Nanobody design against ribulose-phosphate 3-epimerase, mutation by mutation

The target is ribulose-phosphate 3-epimerase: MASGCKIGPSILNSDLANLGAECLRMLDSGADYLHLDVMDGHFVPNITFGHPVVESLRKQLGQDPFFDMHMMVSRPEQWVKPMAVAGANQYTFHLEATENPGALIKDIRENGMKVGLAIKPGTTVEYLAPWANQIDMALVMTVEPGFGGQKFMEDMMPKAGANMIVSGSAIMRSDDPRAVINLLRNVCSEAAQKRSLDR

The starting nanobody, numbered sequentially along its chain, is: DVQLVESGGGLVQPGGSLRLSCAASGDVSSINIMGWYRQAPGKQRELVATIAPGDTTYYADSVKGRFTISRDNAKNTVYLQMNSLRPEDTAVYYCNAADIRPPGGPLEYWGQGTLVTVSS

Structure prediction before any mutation:
């Protein structure tokens, strides 16, 4: 049973002045996708980068890498098209940041991207339930946005397939990122097998 | 603050129907997600149904096709129509309302619960 588990390093704690090299190192180490953390200073008290940086990364890395955009922004509706044009593959927005998640999901898909839906640690996972059939990924943060510790909600990703795991500084700081990525993939695959058997 | 007042619980035979109501009052303008949870004796509380912005709904697999959630925004009231009731639907049903957008975390409100007993 081939695992659908995918490991996406978060670049949040990487050398942001050298993102292209950091991303290449993670892809060369076996990462399945890149988790790109976008912060606007309003939704969270930090600022990272926007679609101009994403466009540059796309040009440097080519068309094959999958970009998951973790949009920690107060007006996620405004950045859908800019991120699509910049070359993003998945647009992951915070449920807490929008009054109309249904319309935002539609807009994301109309711009050719997959949909992720994130919640803060204080937002219980049941609030994802109305949207579970409409999204490709759920991101449940175990710490406030802007920090590592995110985990995936397998039960909330119907039929889309794979568990997607975001790992932050543990991968970025490792002397052997490939070993860490392989370990996380194996742990995710074992957990997925247990949930399948428990059903 | 927000207050939730539940009604409509009771004793019903298998195959019967009940309609639960939950009226929200107070500072209700910020509430955007409402729903019903239930807790059977010795079990954990579980989500039954949710109604969210745009009238987007969710139903637990155990109740799909039998239960319908709806709301009347003018009255700030949410309803749970429960049809084809089974003994396993016996539980205390809780109304929940939330505003999850505040920066400091969600503001959640709960009703006191209404007992539904399905017994032959």
């Amino acid at each position: 049973m081939a695992s659908g588990c995918k490991i996406g390093p978060s670049i949040l704690n990487s050398d942001l002045a050298n993102l292209g090299a950091e991303c290449l190192r993670m892809l060369d180490s076996g990462a399945d996708y890149l988790h790109l953390d976008v912060m606007d200073g309003h939704f969270v008290p930090n600022i990272t980068f926007g679609h101009p940086v994403v466009e540059s990364l796309r040009k440097q890395l080519g068309q094959d890498p999958f970009f998951d955009m973790h949009m920690m922004v107060s007006r996620p509706e405004q950045w859908v098209k800019p991120m699509a044009v910049a070359g993003a593959n998945q647009y992951t927005f915070h449920l807490e940041a929008t009054e109309n998640p249904g319309a935002l999901i539609k807009d994301i898909r109309e711009n050719g991207m997959k949909v992720g839906l994130a919640i803060k640690p204080g937002t219980t996972v049941e609030y994802l339930a109305p949207w579970a059939n409409q999204i490709d990924m759920a991101l449940v943060m175990t710490v406030e946005p802007g920090f590592g510790g995110q985990k995936f909600m397998e039960d909330m990703m119907p039929k889309a397939g794979a568990n997607m795991i975001v790992s932050g500084s543990a991968i970025m700081r490792s002397d052997d990122p490939r070993a860490v990525i392989n370990l996380l993939r194996n742990v995710c695959s074992e957990a997925a097998q247990k949930r399948s058997l428990d059903r | 603050d927000v207050q939730l007042v539940e009604s409509g619980g009771g004793l019903v035979q298998p195959g019967g129907s009940l309609r639960l109501s939950c009226a929200a009052s107070g500072d209700v303008s910020s509430i955007n997600i409402m729903g019903w949870y239930r807790q059977a004796p010795g079990k954990q509380r579980e989500l039954v149904a949710t109604i969210a912005p745009g009238d987007t709904t969710y139903y637990a697999d155990s109740v799909k096709g039998r239960f319908t959630i709806s709301r009347d925004n003018a009255k700030n009231t949410v309803y749970l129509q429960m049809n084809s009731l089974r003994p396993e639907d016996t539980a205390v049903y809780y109304c929940n309302a939330a505003d999850i957008r505040p920066p400091g975390g969600p503001l959640e409100y709960w009703g006191q619960g209404t007992l539904v007993t399905v017994s032959s």

All structures here are models, and every effect on binding comes from a calculation rather than an experiment.

What does P102A do in the nanobody's CDR3 loop, where the proline makes no lasting contact with the target? Computed binding goes up, and this design becomes the parent, the best so far and the base for the next mutation. The alanine makes no lasting contact either, but nearby the binder's R101 gains a hydrogen bond to the backbone of target E96, and its P106 now rests against target T123. Removing the rigid proline probably lets the loop settle closer to the surface.

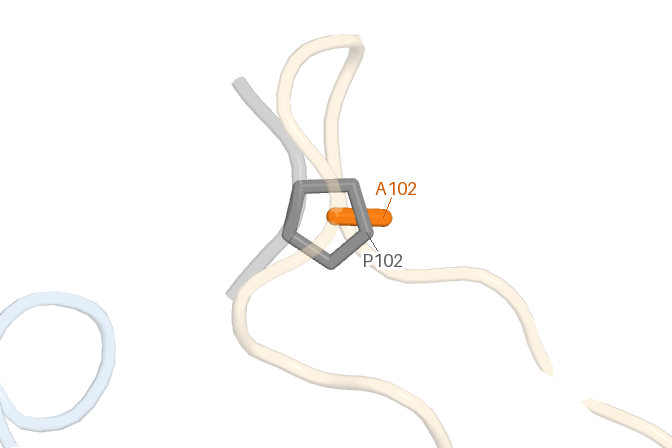
P102A is shown with the old side chain in gray and the new one in orange; target residues are blue in these close-ups, but none is near enough to be drawn here. Throughout, dashed lines are the polar contacts of just the one model drawn; the text goes by what most predictions agree on, which may be fewer bonds.

The binder's N96, at the base of CDR3, forms a hydrogen bond with target Y127. How does N96I fare? It scores far below the parent and is dropped. Isoleucine only grazes Y127, and although binder P53 picks up a contact with target P101, binder T50 loses its hold on target P130. The likely cost is the hydrogen bond, which a hydrocarbon side chain cannot make.

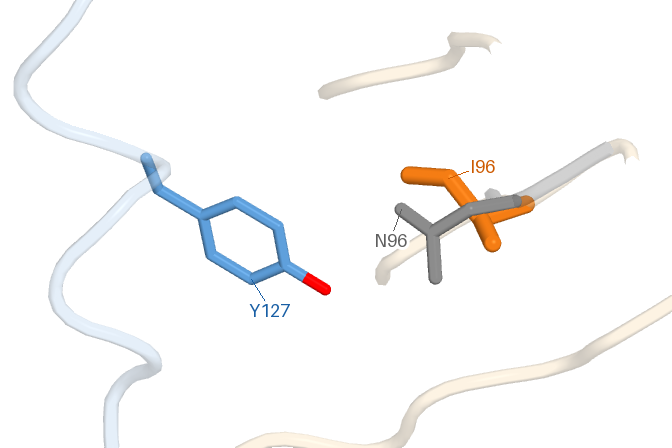
N96I is shown with target Y127.

And if the same asparagine, with its bond to Y127, is changed by N96K? This design comes out ahead in the prediction and is the new parent. Lysine keeps the hydrogen bond to Y127, and the nanobody's framework residue Y37 gains one to target E126. A long, flexible side chain with a polar tip may reach the tyrosine while allowing a better fit along the neighbouring surface.

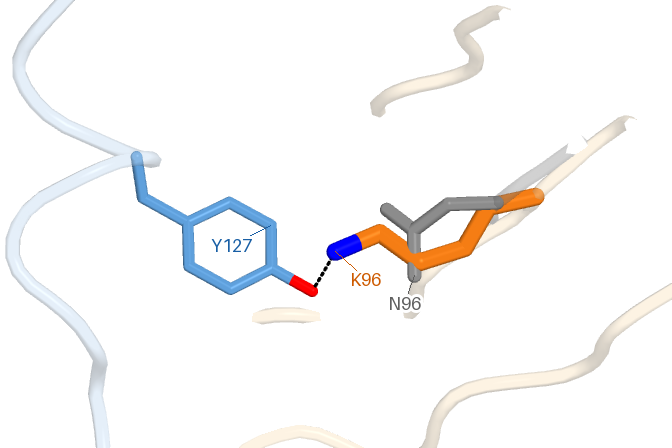
N96K is shown with target Y127.

With lysine now supplying the bond to Y127, what is the effect of K96F? Computed binding goes down sharply, so the lysine stays. The model cannot place this nanobody on the target with confidence, leaving no contacts to interpret. Taken together, the substitutions suggest that position 96 needs a side chain able to hydrogen bond to the tyrosine, which neither hydrophobic residue offers.

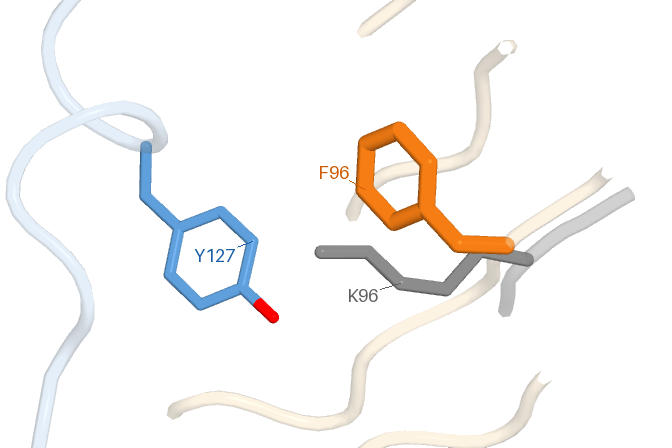
K96F is shown with target Y127.

Further along CDR3, the binder's E108 both hydrogen bonds to target Y127 and lies against it. What follows from E108I? The mutation is predicted to be strongly deleterious and is not kept. Isoleucine still presses against the tyrosine, but the hydrogen bond is gone. Nonpolar contact alone is apparently a poor substitute for what glutamate provides.

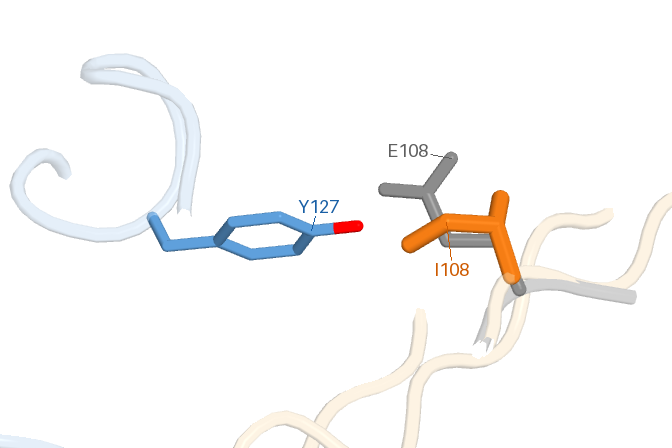
E108I is shown with target Y127.

How does E108W compare, putting a large aromatic group in place of the glutamate that bonds to and touches Y127? It too falls far behind the parent in the prediction. No reliable bound arrangement emerges, so the cause is uncertain. Tryptophan may be too bulky for the space, and it cannot accept a hydrogen bond as a carboxylate does.

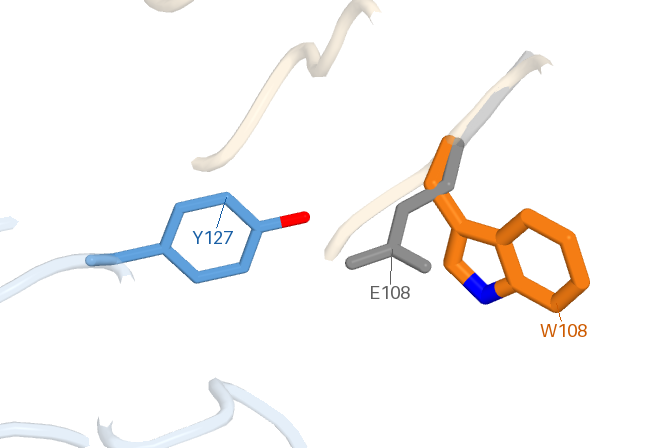
E108W is shown with target Y127.

E108D keeps the charge of that glutamate and shortens the side chain by one carbon. What does this mean for its hold on Y127? The design scores below the parent, though by less than the hydrophobic replacements, and E108 remains. Aspartate preserves the hydrogen bond but no longer packs against the tyrosine. Glutamate's extra length probably lets it do both jobs at once.

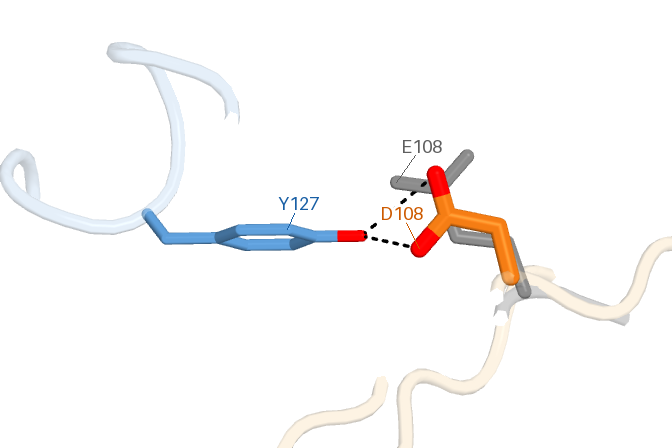
E108D is shown with target Y127.

Over in CDR2, the binder's G54 has no side chain and no persistent contact with the target. What comes of G54E? The mutation is predicted to be beneficial and joins P102A and N96K in the parent. The glutamate sits against target N100 and G102 and hydrogen bonds to the backbone of G102 and A103, while binder I33 gains a contact with target W131. These backbone groups lie at the start of a target helix, where exposed amide hydrogens and a partial positive charge tend to suit a carboxylate. The new side chain probably caps that helix.

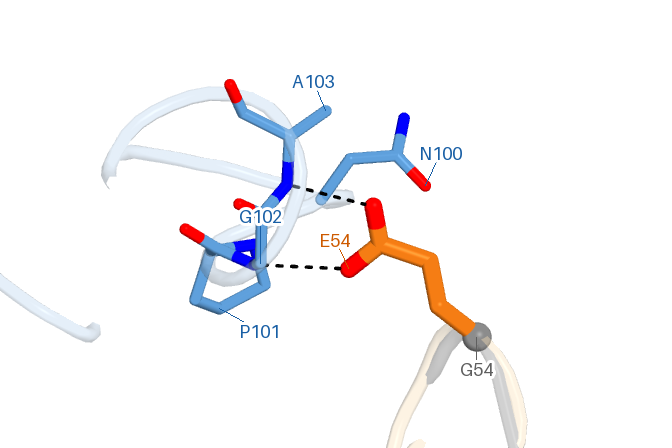
G54E is shown with target N100, P101, G102 and A103.

Also in CDR2, the binder's Y58 lies across target A129 and P130. Where does Y58R leave the design? It ends up well behind in the prediction, and the tyrosine is retained. Arginine touches the same target residues, but binder T50 loses its contact with P130. A flexible, charged side chain is probably a poorer cover for this small nonpolar patch than a flat ring.

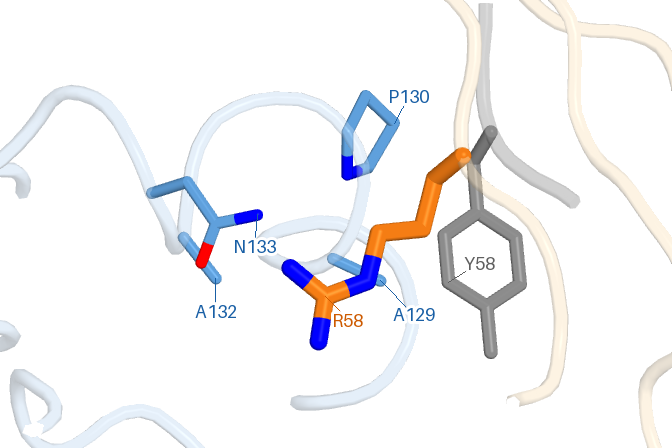
Y58R is shown with target A129, P130, A132 and N133.

The small A98 in the binder's CDR3 sits against target Y127. What happens with A98P? Computed binding drops steeply, and the mutation is discarded. Proline still touches Y127, and there are even new contacts, from binder K96 to Y127 and from binder I100 to target E96. However, binder I33 comes away from Y127, and binder E54 loses both its packing and its hydrogen bond with target G102. Proline's constrained backbone may shift how the nanobody sits, disturbing contacts well away from the mutation.

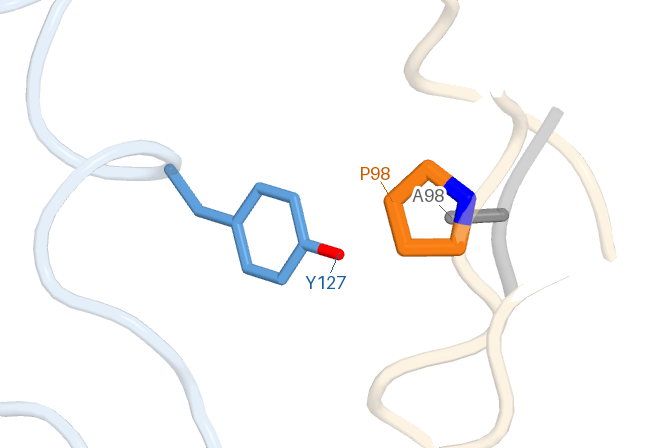
A98P is shown with target Y127.

The binder's I100, also in CDR3, nestles against target L95 and Y127. What difference does I100V make? The prediction is essentially neutral, so the parent keeps its isoleucine. Valine reaches the same target residues, although binder I33 no longer touches target W131. Either branched hydrophobic side chain seems adequate for this spot.

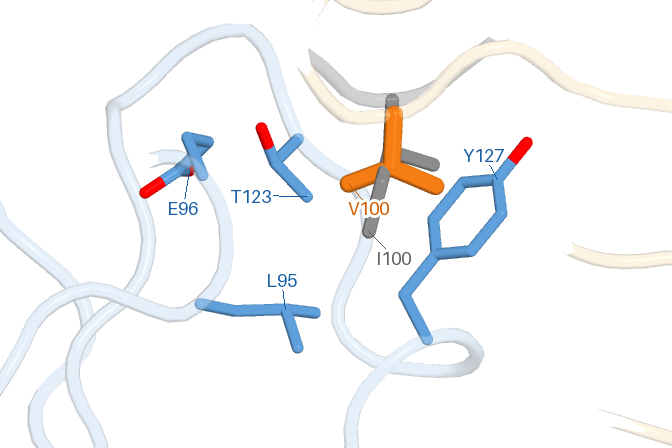
I100V is shown with target L95, E96, T123 and Y127.

What about E108R, which reverses the charge of the glutamate that bonds to and leans on target Y127? Computed binding goes down, and the parent is unchanged. Arginine leaves Y127 and hydrogen bonds to the backbone of target G122 instead, and the contact between binder I33 and target W131 is lost. The substitute bond may explain why arginine, like aspartate, costs less than isoleucine or tryptophan, but it does not appear to replace glutamate's grip on the tyrosine.

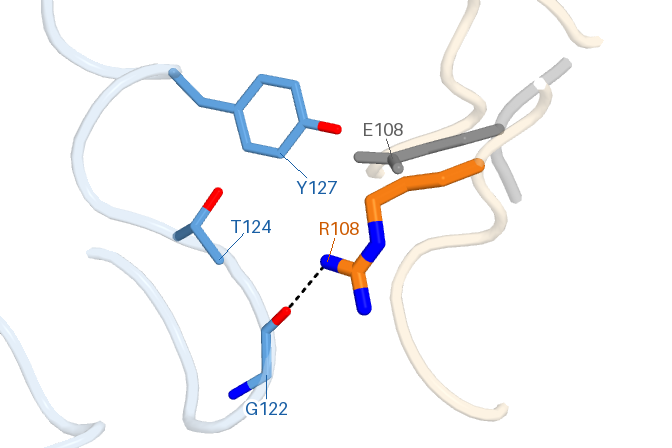
E108R is shown with target G122, T124 and Y127.

Back at the binder's Y58, which covers target A129 and P130, how does the aliphatic replacement Y58I perform? It scores below the parent and is set aside. Isoleucine reaches A129 but not P130. Binder T50 also loses P130, and binder I33 and T56 both lose target W131. Being hydrophobic seems insufficient here, perhaps because a short, branched side chain cannot span the patch.

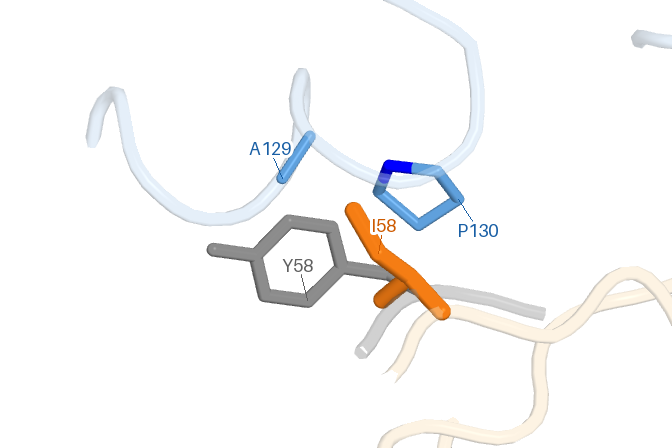
Y58I is shown with target A129 and P130.

Y58F removes only the hydroxyl from the tyrosine lying on A129 and P130. Does that matter? Computed binding is about level with the parent, which keeps Y58. Phenylalanine covers both target residues and leaves binder T50 on P130, with only the contact from binder I33 to target W131 dropping out. This suggests that the ring does the work and the hydroxyl adds little.

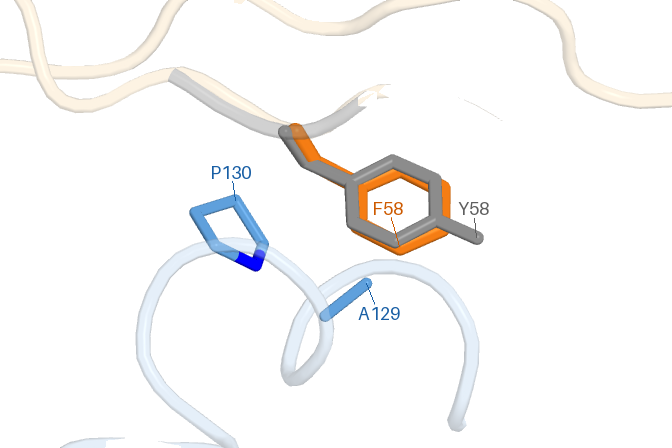
Y58F is shown with target A129 and P130.

What if Y58N puts a small polar amide where the tyrosine meets A129 and P130? The design comes out behind in the prediction and is not carried forward. Asparagine touches both residues, yet binder T50 again loses P130. Every non-aromatic replacement tried here shares that loss, so the ring may both cover the target's proline and help keep T50 against it.

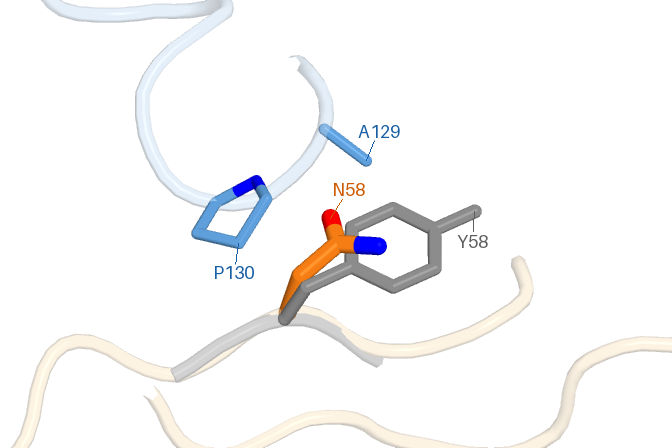
Y58N is shown with target A129 and P130.

The best design overall is G54E/N96K/P102A. It scores far above the starting nanobody, and its modelled interface is of moderate confidence.

Its sequence is: DVQLVESGGGLVQPGGSLRLSCAASGDVSSINIMGWYRQAPGKQRELVATIAPEDTTYYADSVKGRFTISRDNAKNTVYLQMNSLRPEDTAVYYCKAADIRAPGGPLEYWGQGTLVTVSS

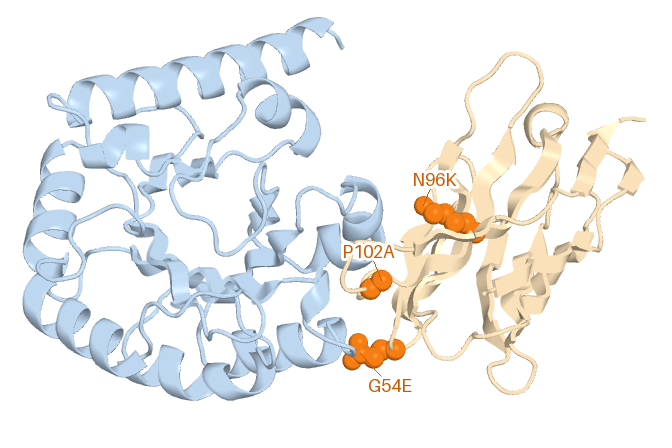
The whole final complex is shown with the target in pale blue, the binder in pale orange and the side chains that differ from the start as orange spheres.

The predictions favor a binder that surrounds target Y127 with both hydrogen bonds and close packing. Binder position 96 does best with lysine, ahead of asparagine, and position 108 with glutamate, which is long enough to bond to the tyrosine and lie against it. Alanine at 98 and isoleucine or valine at 100 supply nonpolar contact alongside them.

On the target's A129 and P130, the predictions favor an aromatic ring at binder position 58, either tyrosine or phenylalanine. At the helix start formed by target G102 and A103, they favor a glutamate at position 54 that can bond to the backbone. Alanine is preferred to proline at 102, next to the salt bridge between binder R101 and target E99. The changes to avoid, on this computed evidence, are hydrophobic residues at 96 or 108, a shorter or oppositely charged side chain at 108, proline at 98 and loss of the ring at 58.